# Shaping a minibinder against a DjlA domain protein

Our target is a co-chaperone DjlA N-terminal domain-containing protein from a Marinimicrobia bacterium. The site spans several helices and loops, where acidic side chains mix with hydrophobic ones.

Here is the target: MNNKTDSNQTQLAAACILLSVADADEILEDQELITIGEILQEFFSIDESSVKSLMQHAQEEWKNSTGLFQFGTQLNQYFSHDDKLDFISCVFEVAYADGKLHYLEHHAVKKIANILHLEKNELISAKAEIENYLD

And here is our starting binder, 81 residues long: SNRERLARARAEVEAHLERQLAKTSDPRIRFRRSRLVKVALRRLERALEDPEVSAQARRFGGDPDGDFFEDAAERIIRRIQ

This is the structural model for those sequences.
Amino acid sequence: MNNKTDSNQTQLAAACILLSVADADEILEDQELITIGEILQEFFSIDESSVKSLMQHAQEEWKNSTGLFQFGTQLNQYFSHDDKLDFISCVFEVAYADGKLHYLEHHAVKKIANILHLEKNELISAKAEIENYLD
Amino acid sequence: SNRERLARARAEVEAHLERQLAKTSDPRIRFRRSRLVKVALRRLERALEDPEVSAQARRFGGDPDGDFFEDAAERIIRRIQ
């Protein structure tokens, strides 16, 4: 009993950011929720029951949220730079859910990268990497 | 059937991925490659569901009915580093 609150808040922030990208056009599909859950389970190495609970909490938190800044602040406190690079790749995965990067999702990704203090070349590199697997 | 061909293509890609991941213990490399392969496989699965994608593949490729999923698996395998 002690340090789990910070880890839970960081996981919640990450989940809300991924949900924000999936919900950028205000259509949140079941396949996107499944994908986000898989990402979180693997990224944080948490079990299936924990990710189910996390997803429920994150959907409620995102539903009531008015912006991303508080979630980005949480991640900036606890993510290493390498964690942010891995995470922005996950953000692109969600943004490319239907095989294309639409304007609203691309805009959301750029905003997230800025909040996380990622450099422009790092964002370009992450985008190119996922596009290489889609080609 | 195309579902069977997709299943074989997926299995081949996943088997290759597992062999490559066995060569590294770096958790960042393992995470990133696993997710990127899943992105590629998801796109291949959508091709089964989307006639327009299948039609476009036939327009630019050889015999998509015969080789589409096998060729896609080979391309994904070449991307796995």
């Amino acid at each position: 009993m002690n340090n789990k609150t910070d880890s839970n808040q960081t996981q919640l922030a990450a989940a809300c950011i991924l949900l924000s990208v999936a919900d950028a056009d205000e259509i949140l599909e079941d396949q996107e929720l499944i994908t986000i859950g898989e990402i979180l389970q693997e990224f944080f190495s948490i079990d299936e029951s924990s990710v189910k609970s996390l997803m429920q909490h994150a959907q409620e938190e995102w539903k009531n949220s008015t912006g991303l800044f508080q979630f980005g602040t949480q991640l900036n406190q606890y993510f290493s730079h390498d964690d942010k690079l891995d995470f922005i790749s996950c953000v692109f995965e969600v943004a490319y859910a239907d095989g294309k990067l639409h304007y609203l999702e691309h805009h959301a990704v750029k905003k997230i990268a800025n909040i996380l203090h990622l450099e422009k070349n790092e964002l370009i590199s992450a985008k190119a990497e996922i596009e290489n697997y889609l080609d | 059937s195309n579902r069977e061909r997709l299943a074989r293509a997926r299995a081949e890609v996943e088997a290759h991925l597992e062999r490559q991941l066995a060569k590294t213990s770096d958790p960042r490399i393992r995470f990133r490659r696993s997710r990127l392969v899943k992105v590629a496989l998801r796109r291949l699965e959508r091709a089964l569901e989307d006639p327009e994608v299948s039609a476009q593949a036939r327009r630019f490729g050889g015999d998509p009915d015969g080789d589409f999923f096998e060729d896609a698996a080979e391309r994904i395998i070449r991307r796995i580093q």

Every structure and outcome we discuss is a computed prediction, with no experiment behind it. Each candidate mutates the best design so far and is compared with it, and mutations always refer to the binder.

## Helix 2 and the C-terminal contact

We begin with F31L/V37M. On binder helix 2, Phe31 rests against target Glu42, Phe43 and Cys90, while Val37 just grazes target Tyr133. The modelled interaction gets much weaker, and the binder has no reliable placement. Leucine may fail to fill the ring's space, though methionine could also be responsible.

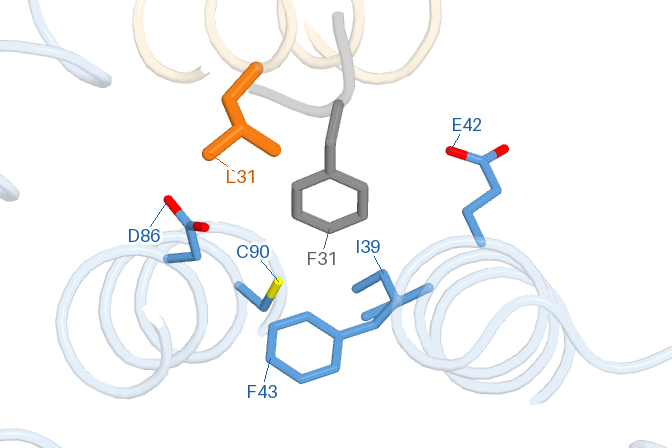
F31L, overlaid on the earlier pose, with the old side chain gray, the new one orange, and target residues including Glu42, Phe43 and Cys90 blue. The close-ups each come from a single predicted structure, whose polar contacts are dashed; some don't hold up in repeat predictions, and the text doesn't count them.

Now consider A57L/R79K. Ala57, on helix 3, has no steady target contact. Arg79, on helix 4, packs against and hydrogen-bonds to target Asn132 and Tyr133. The pair is predicted to improve binding, so we carry both forward. Lys79 keeps those partners and adds a hydrogen bond to the backbone of target Asp135, while binder Arg42 reaches target Thr35. These additions may help, but we cannot credit either mutation alone.

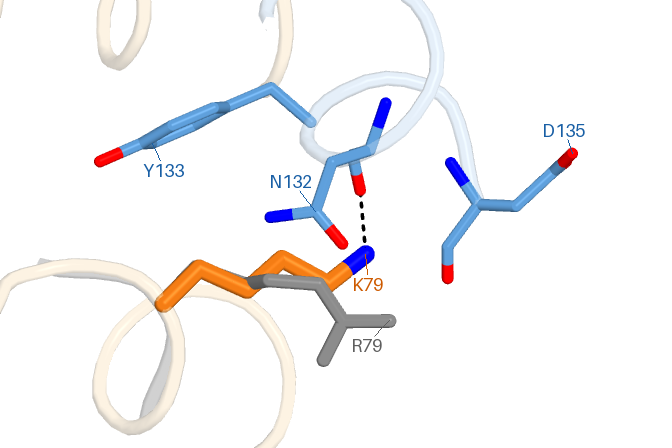
R79K beside target Asn132, Tyr133 and Asp135.

R32Y/K79Y replaces that lysine along with binder Arg32, which forms salt bridges to target Asp86 and Glu129 and hydrogen-bonds to the Leu85 backbone. Predicted binding falls sharply. No convincing pose emerges, plausibly because neutral tyrosines cannot replace positive charges at an acidic site.

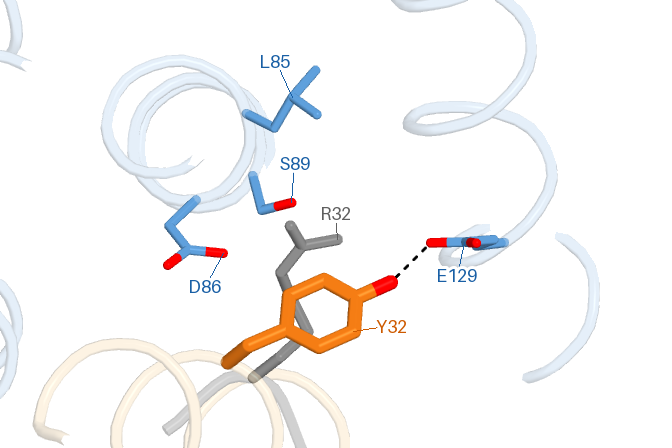
R32Y with target Leu85, Asp86, Ser89 and Glu129.

In R32H/L36F, the same arginine changes together with Leu36, which nestles against target Glu129, Ile130 and Tyr133. This is predicted to impair binding severely. His32 reaches target Asp86 but makes no salt bridge, and Phe36 keeps only Tyr133. Histidine is probably too short and too weakly charged to link both acids.

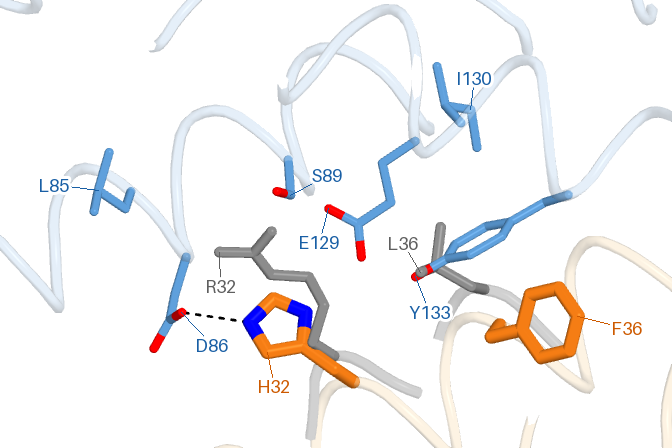
R32H/L36F among target Asp86, Glu129, Ile130 and Tyr133.

## Along the central helix

Next comes V39E/R42A. Binder Val39 touches target Glu93, Ile130 and Leu134, and Arg42 has its hydrogen bond to target Thr35. We get a far weaker modelled interaction, with no dependable pose. Placing a carboxylate beside target Glu93 could be repulsive, and alanine cannot supply arginine's hydrogen bond.

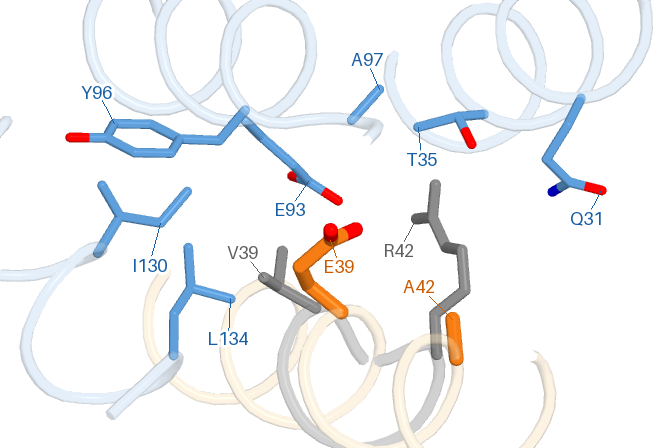
V39E/R42A near target Thr35, Glu93, Ile130 and Leu134.

What about R43M/E52L? Binder Arg43 contacts target Leu134 and bonds to its backbone, while Glu52, on helix 3, pairs with target Lys100. Binding is predicted to suffer badly, and the binder's position becomes uncertain. Both replacements are nonpolar, so losing those polar links is a reasonable explanation.

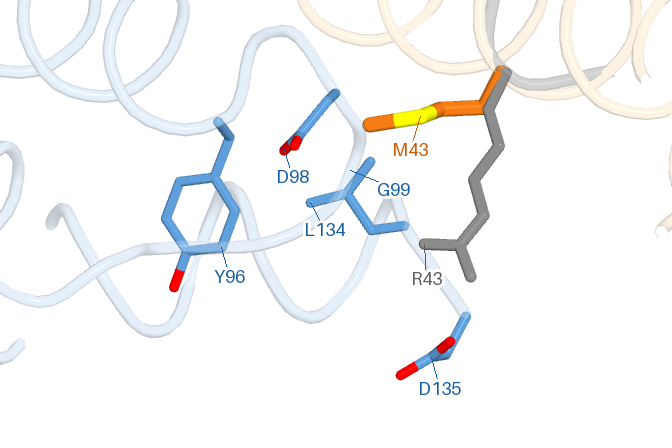
R43M, overlaid on the earlier pose, near target Tyr96, Leu134 and Asp135.

R35M/L36F revisits Leu36 and its packing partners, and also changes Arg35, which forms salt bridges with target Glu38, Glu42 and Glu93. The modelled interaction weakens greatly. The binder docks differently, with Met35 against target Glu93, Ile130 and Tyr133, and Phe36 against target Glu38, Ile39 and Glu42. Perhaps the arginine holds the helix in register, although the bulkier phenylalanine may contribute to the shift.

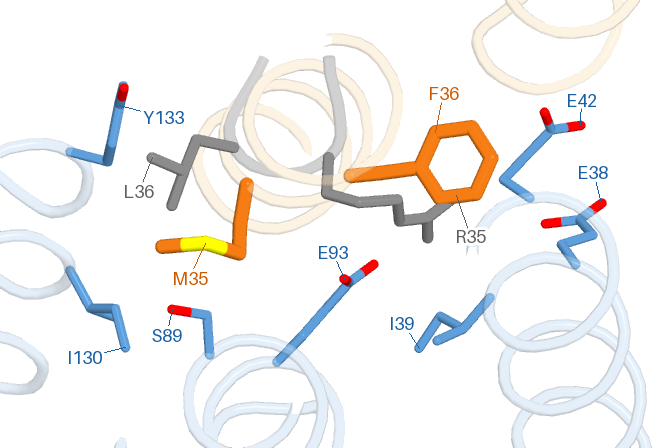
R35M/L36F with target Glu38, Glu42, Glu93 and Tyr133.

## The flanks of the interface

Take F60K/K79Q. Phe60 sits in a binder loop without lasting target contact, and Lys79 engages target Asn132, Tyr133 and Asp135. The modelled interaction gets stronger, and both mutations join A57L in the best design so far.

Gln79 retains the packing and the bond to the target's Asn132 backbone, but gives up the other hydrogen bonds. Binder Arg42 switches from target Thr35 to the Ala97 backbone, and binder Ala40 and Arg43 gain target Leu134 and Tyr96, respectively. Binder Val39 loses target Ile130 and Leu134. This resettling may be favorable, but the contacts offer no clear cause.

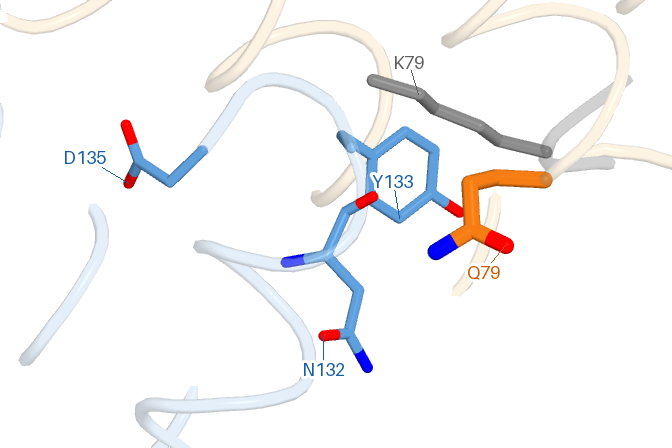
K79Q beside target Asn132, Tyr133 and Asp135.

With S34R/R42N, we change Ser34, which has no regular target partner, and Arg42, now touching target Gln31 and Ala97. The prediction is much weaker binding. Neither new side chain holds on to the target. Asparagine probably lacks arginine's reach, though Arg34 may carry its own cost.

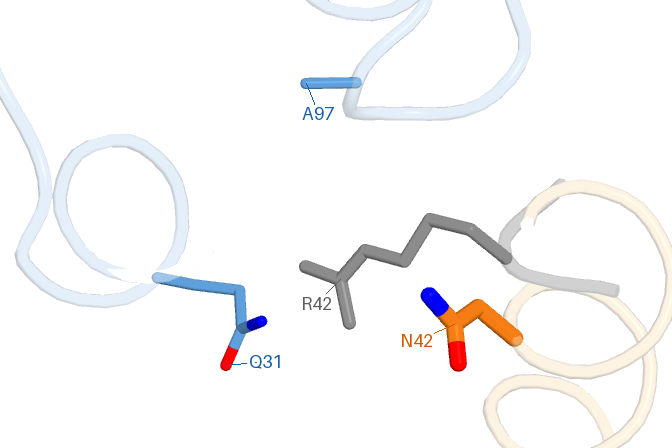
R42N near target Gln31 and Ala97.

R28L/Q79L alters Arg28, which pairs with target Asp83 and Asp86 and bonds to the Asp82 backbone, and Gln79, bonded to target Asn132. These mutations are predicted to impair binding heavily. Both leucines still touch the target, but the polar bonds vanish, suggesting that packing alone is a poor substitute.

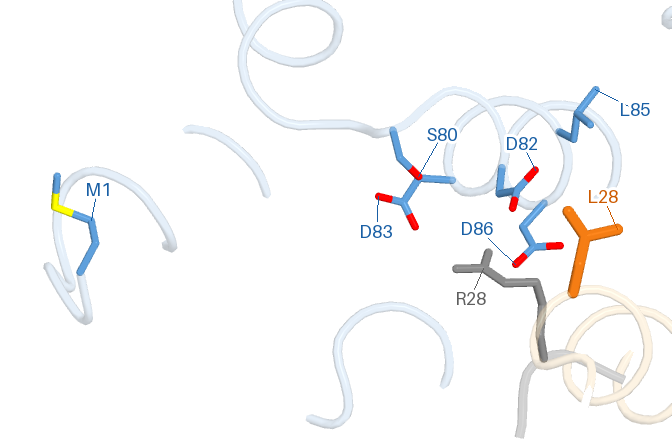
R28L facing target Asp82, Asp83 and Asp86.

Our next candidate is R46L/Q79K. Binder Arg46 lies against target Asp98 and Gly99, bonding to the Asp98 backbone, and Gln79 sits on target Asn132 and Tyr133. The modelled interaction gets weaker. Leu46 merely touches Asp98, while Lys79 recovers its earlier hydrogen bonds. Those may not make up for the looser hold on the target's loop.

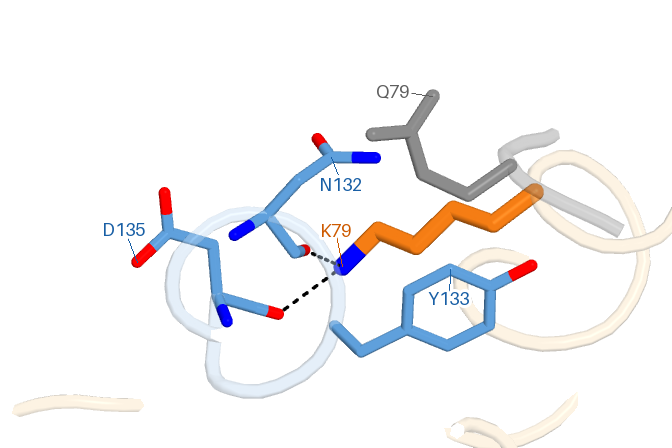
Q79K with target Asn132, Tyr133 and Asp135.

P27E/S34R changes two helix 2 residues that make no steady contact with the target. Predicted binding drops steeply. The replacements make none either, yet binder Ala40 loses target Leu134, and Arg42 trades target Ala97 for Glu93. Direct contacts do not explain this result, which may reflect a change in the helix itself.

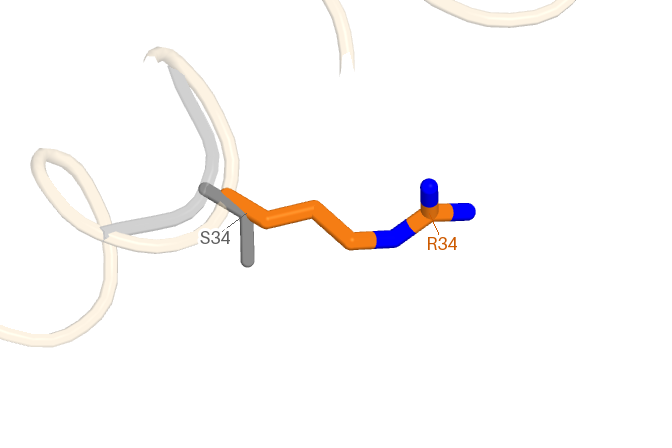
S34R, with no target residue close enough to draw.

## The target's Lys100 loop and C-terminal patch

In D50N/Q79K, we replace Asp50, a loop residue paired with target Lys100, and again Gln79 at target Asn132 and Tyr133. This is predicted to impair binding. Asn50 loses contact, while Lys79 regains its bonds to target Tyr133 and Asp135. The missing salt bridge is a plausible cause, but lysine may also be less suitable than glutamine.

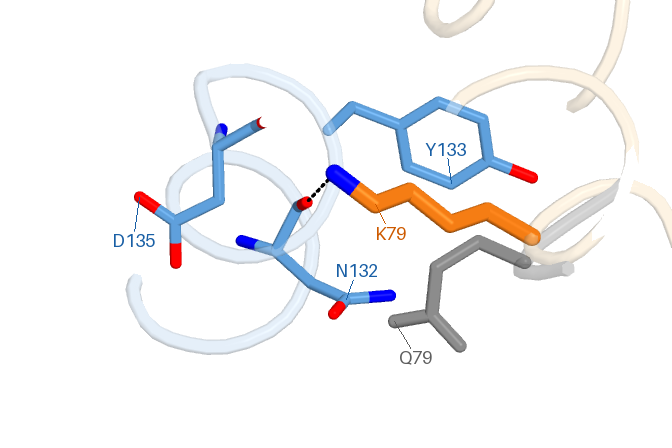
Q79K alongside target Asn132, Tyr133 and Asp135.

Now try L44R/V53I. Binder Leu44 only brushes target Leu134, and Val53, on helix 3, fits against target Gly99 and Lys100. The modelled interaction is far weaker. Arg44 bonds to the backbone of target Asp135, but Ile53 leaves the loop and binder Arg28 loses its bond to target Asp82. The new bond may come at the expense of the overall fit.

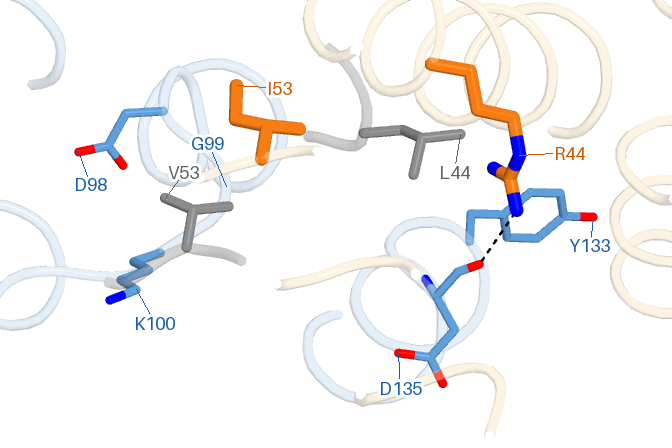
L44R/V53I near target Gly99, Lys100 and Asp135.

A40Y/V53A changes that same valine and Ala40, which lies against target Tyr133 and Leu134. A large loss of binding is predicted. Tyr40 touches only Tyr133, and Ala53 has no steady partner. Tyrosine may crowd a tight space, while alanine may fall short of the loop.

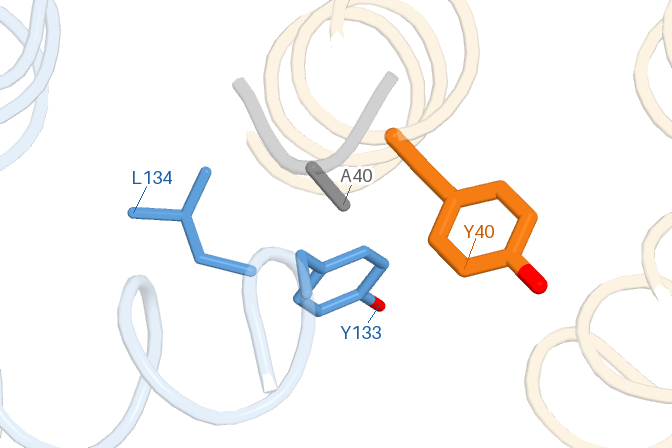
A40Y beside target Tyr133 and Leu134.

A40V/R42P again replaces the alanine on that patch, together with Arg42, the partner of target Gln31 and Ala97. The modelled interaction weakens drastically, leaving no trustworthy pose. Proline probably disrupts helix 2, and branched valine may add strain.

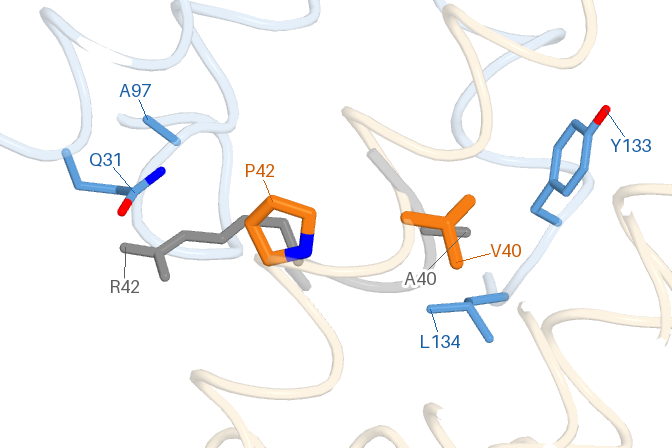
A40V/R42P, overlaid on the earlier pose, with target Gln31, Ala97, Tyr133 and Leu134.

## The interface as a whole

The best design overall carries A57L/F60K/R79Q and is predicted to bind far better than the start, with a confidently modelled interface.

Its sequence is: SNRERLARARAEVEAHLERQLAKTSDPRIRFRRSRLVKVALRRLERALEDPEVSAQLRRKGGDPDGDFFEDAAERIIRQIQ

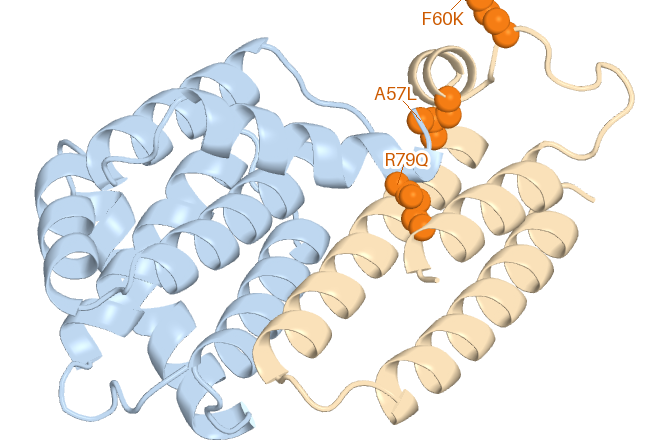
The final complex, with the target pale blue, the binder pale orange, and the A57L/F60K/R79Q side chains as orange spheres.

So what does this target want? Because mutations come in pairs, our lessons about single positions remain inferences. The predictions favor long, positive side chains along binder helix 2. Arg28, Arg32, Arg35 and Lys38 meet the target's acids, while Arg42, Arg43 and Arg46 reach the backbone of its loop.

Between those charges, they favor closely fitting hydrophobic residues on the binder: aromatic Phe31, aliphatic Leu36 and Val39, and small Ala40. At the edges, binder Asp50, Glu52 and Val53 hold target Lys100, binder Leu57 and Ile76 cover target Leu134, and polar Gln79 bonds to target Asn132.

The predictions argue against trading the contacting arginines for short or nonpolar residues, placing an acid opposite target Glu93, enlarging the snug packing residues, or putting proline in the middle of the binding helix.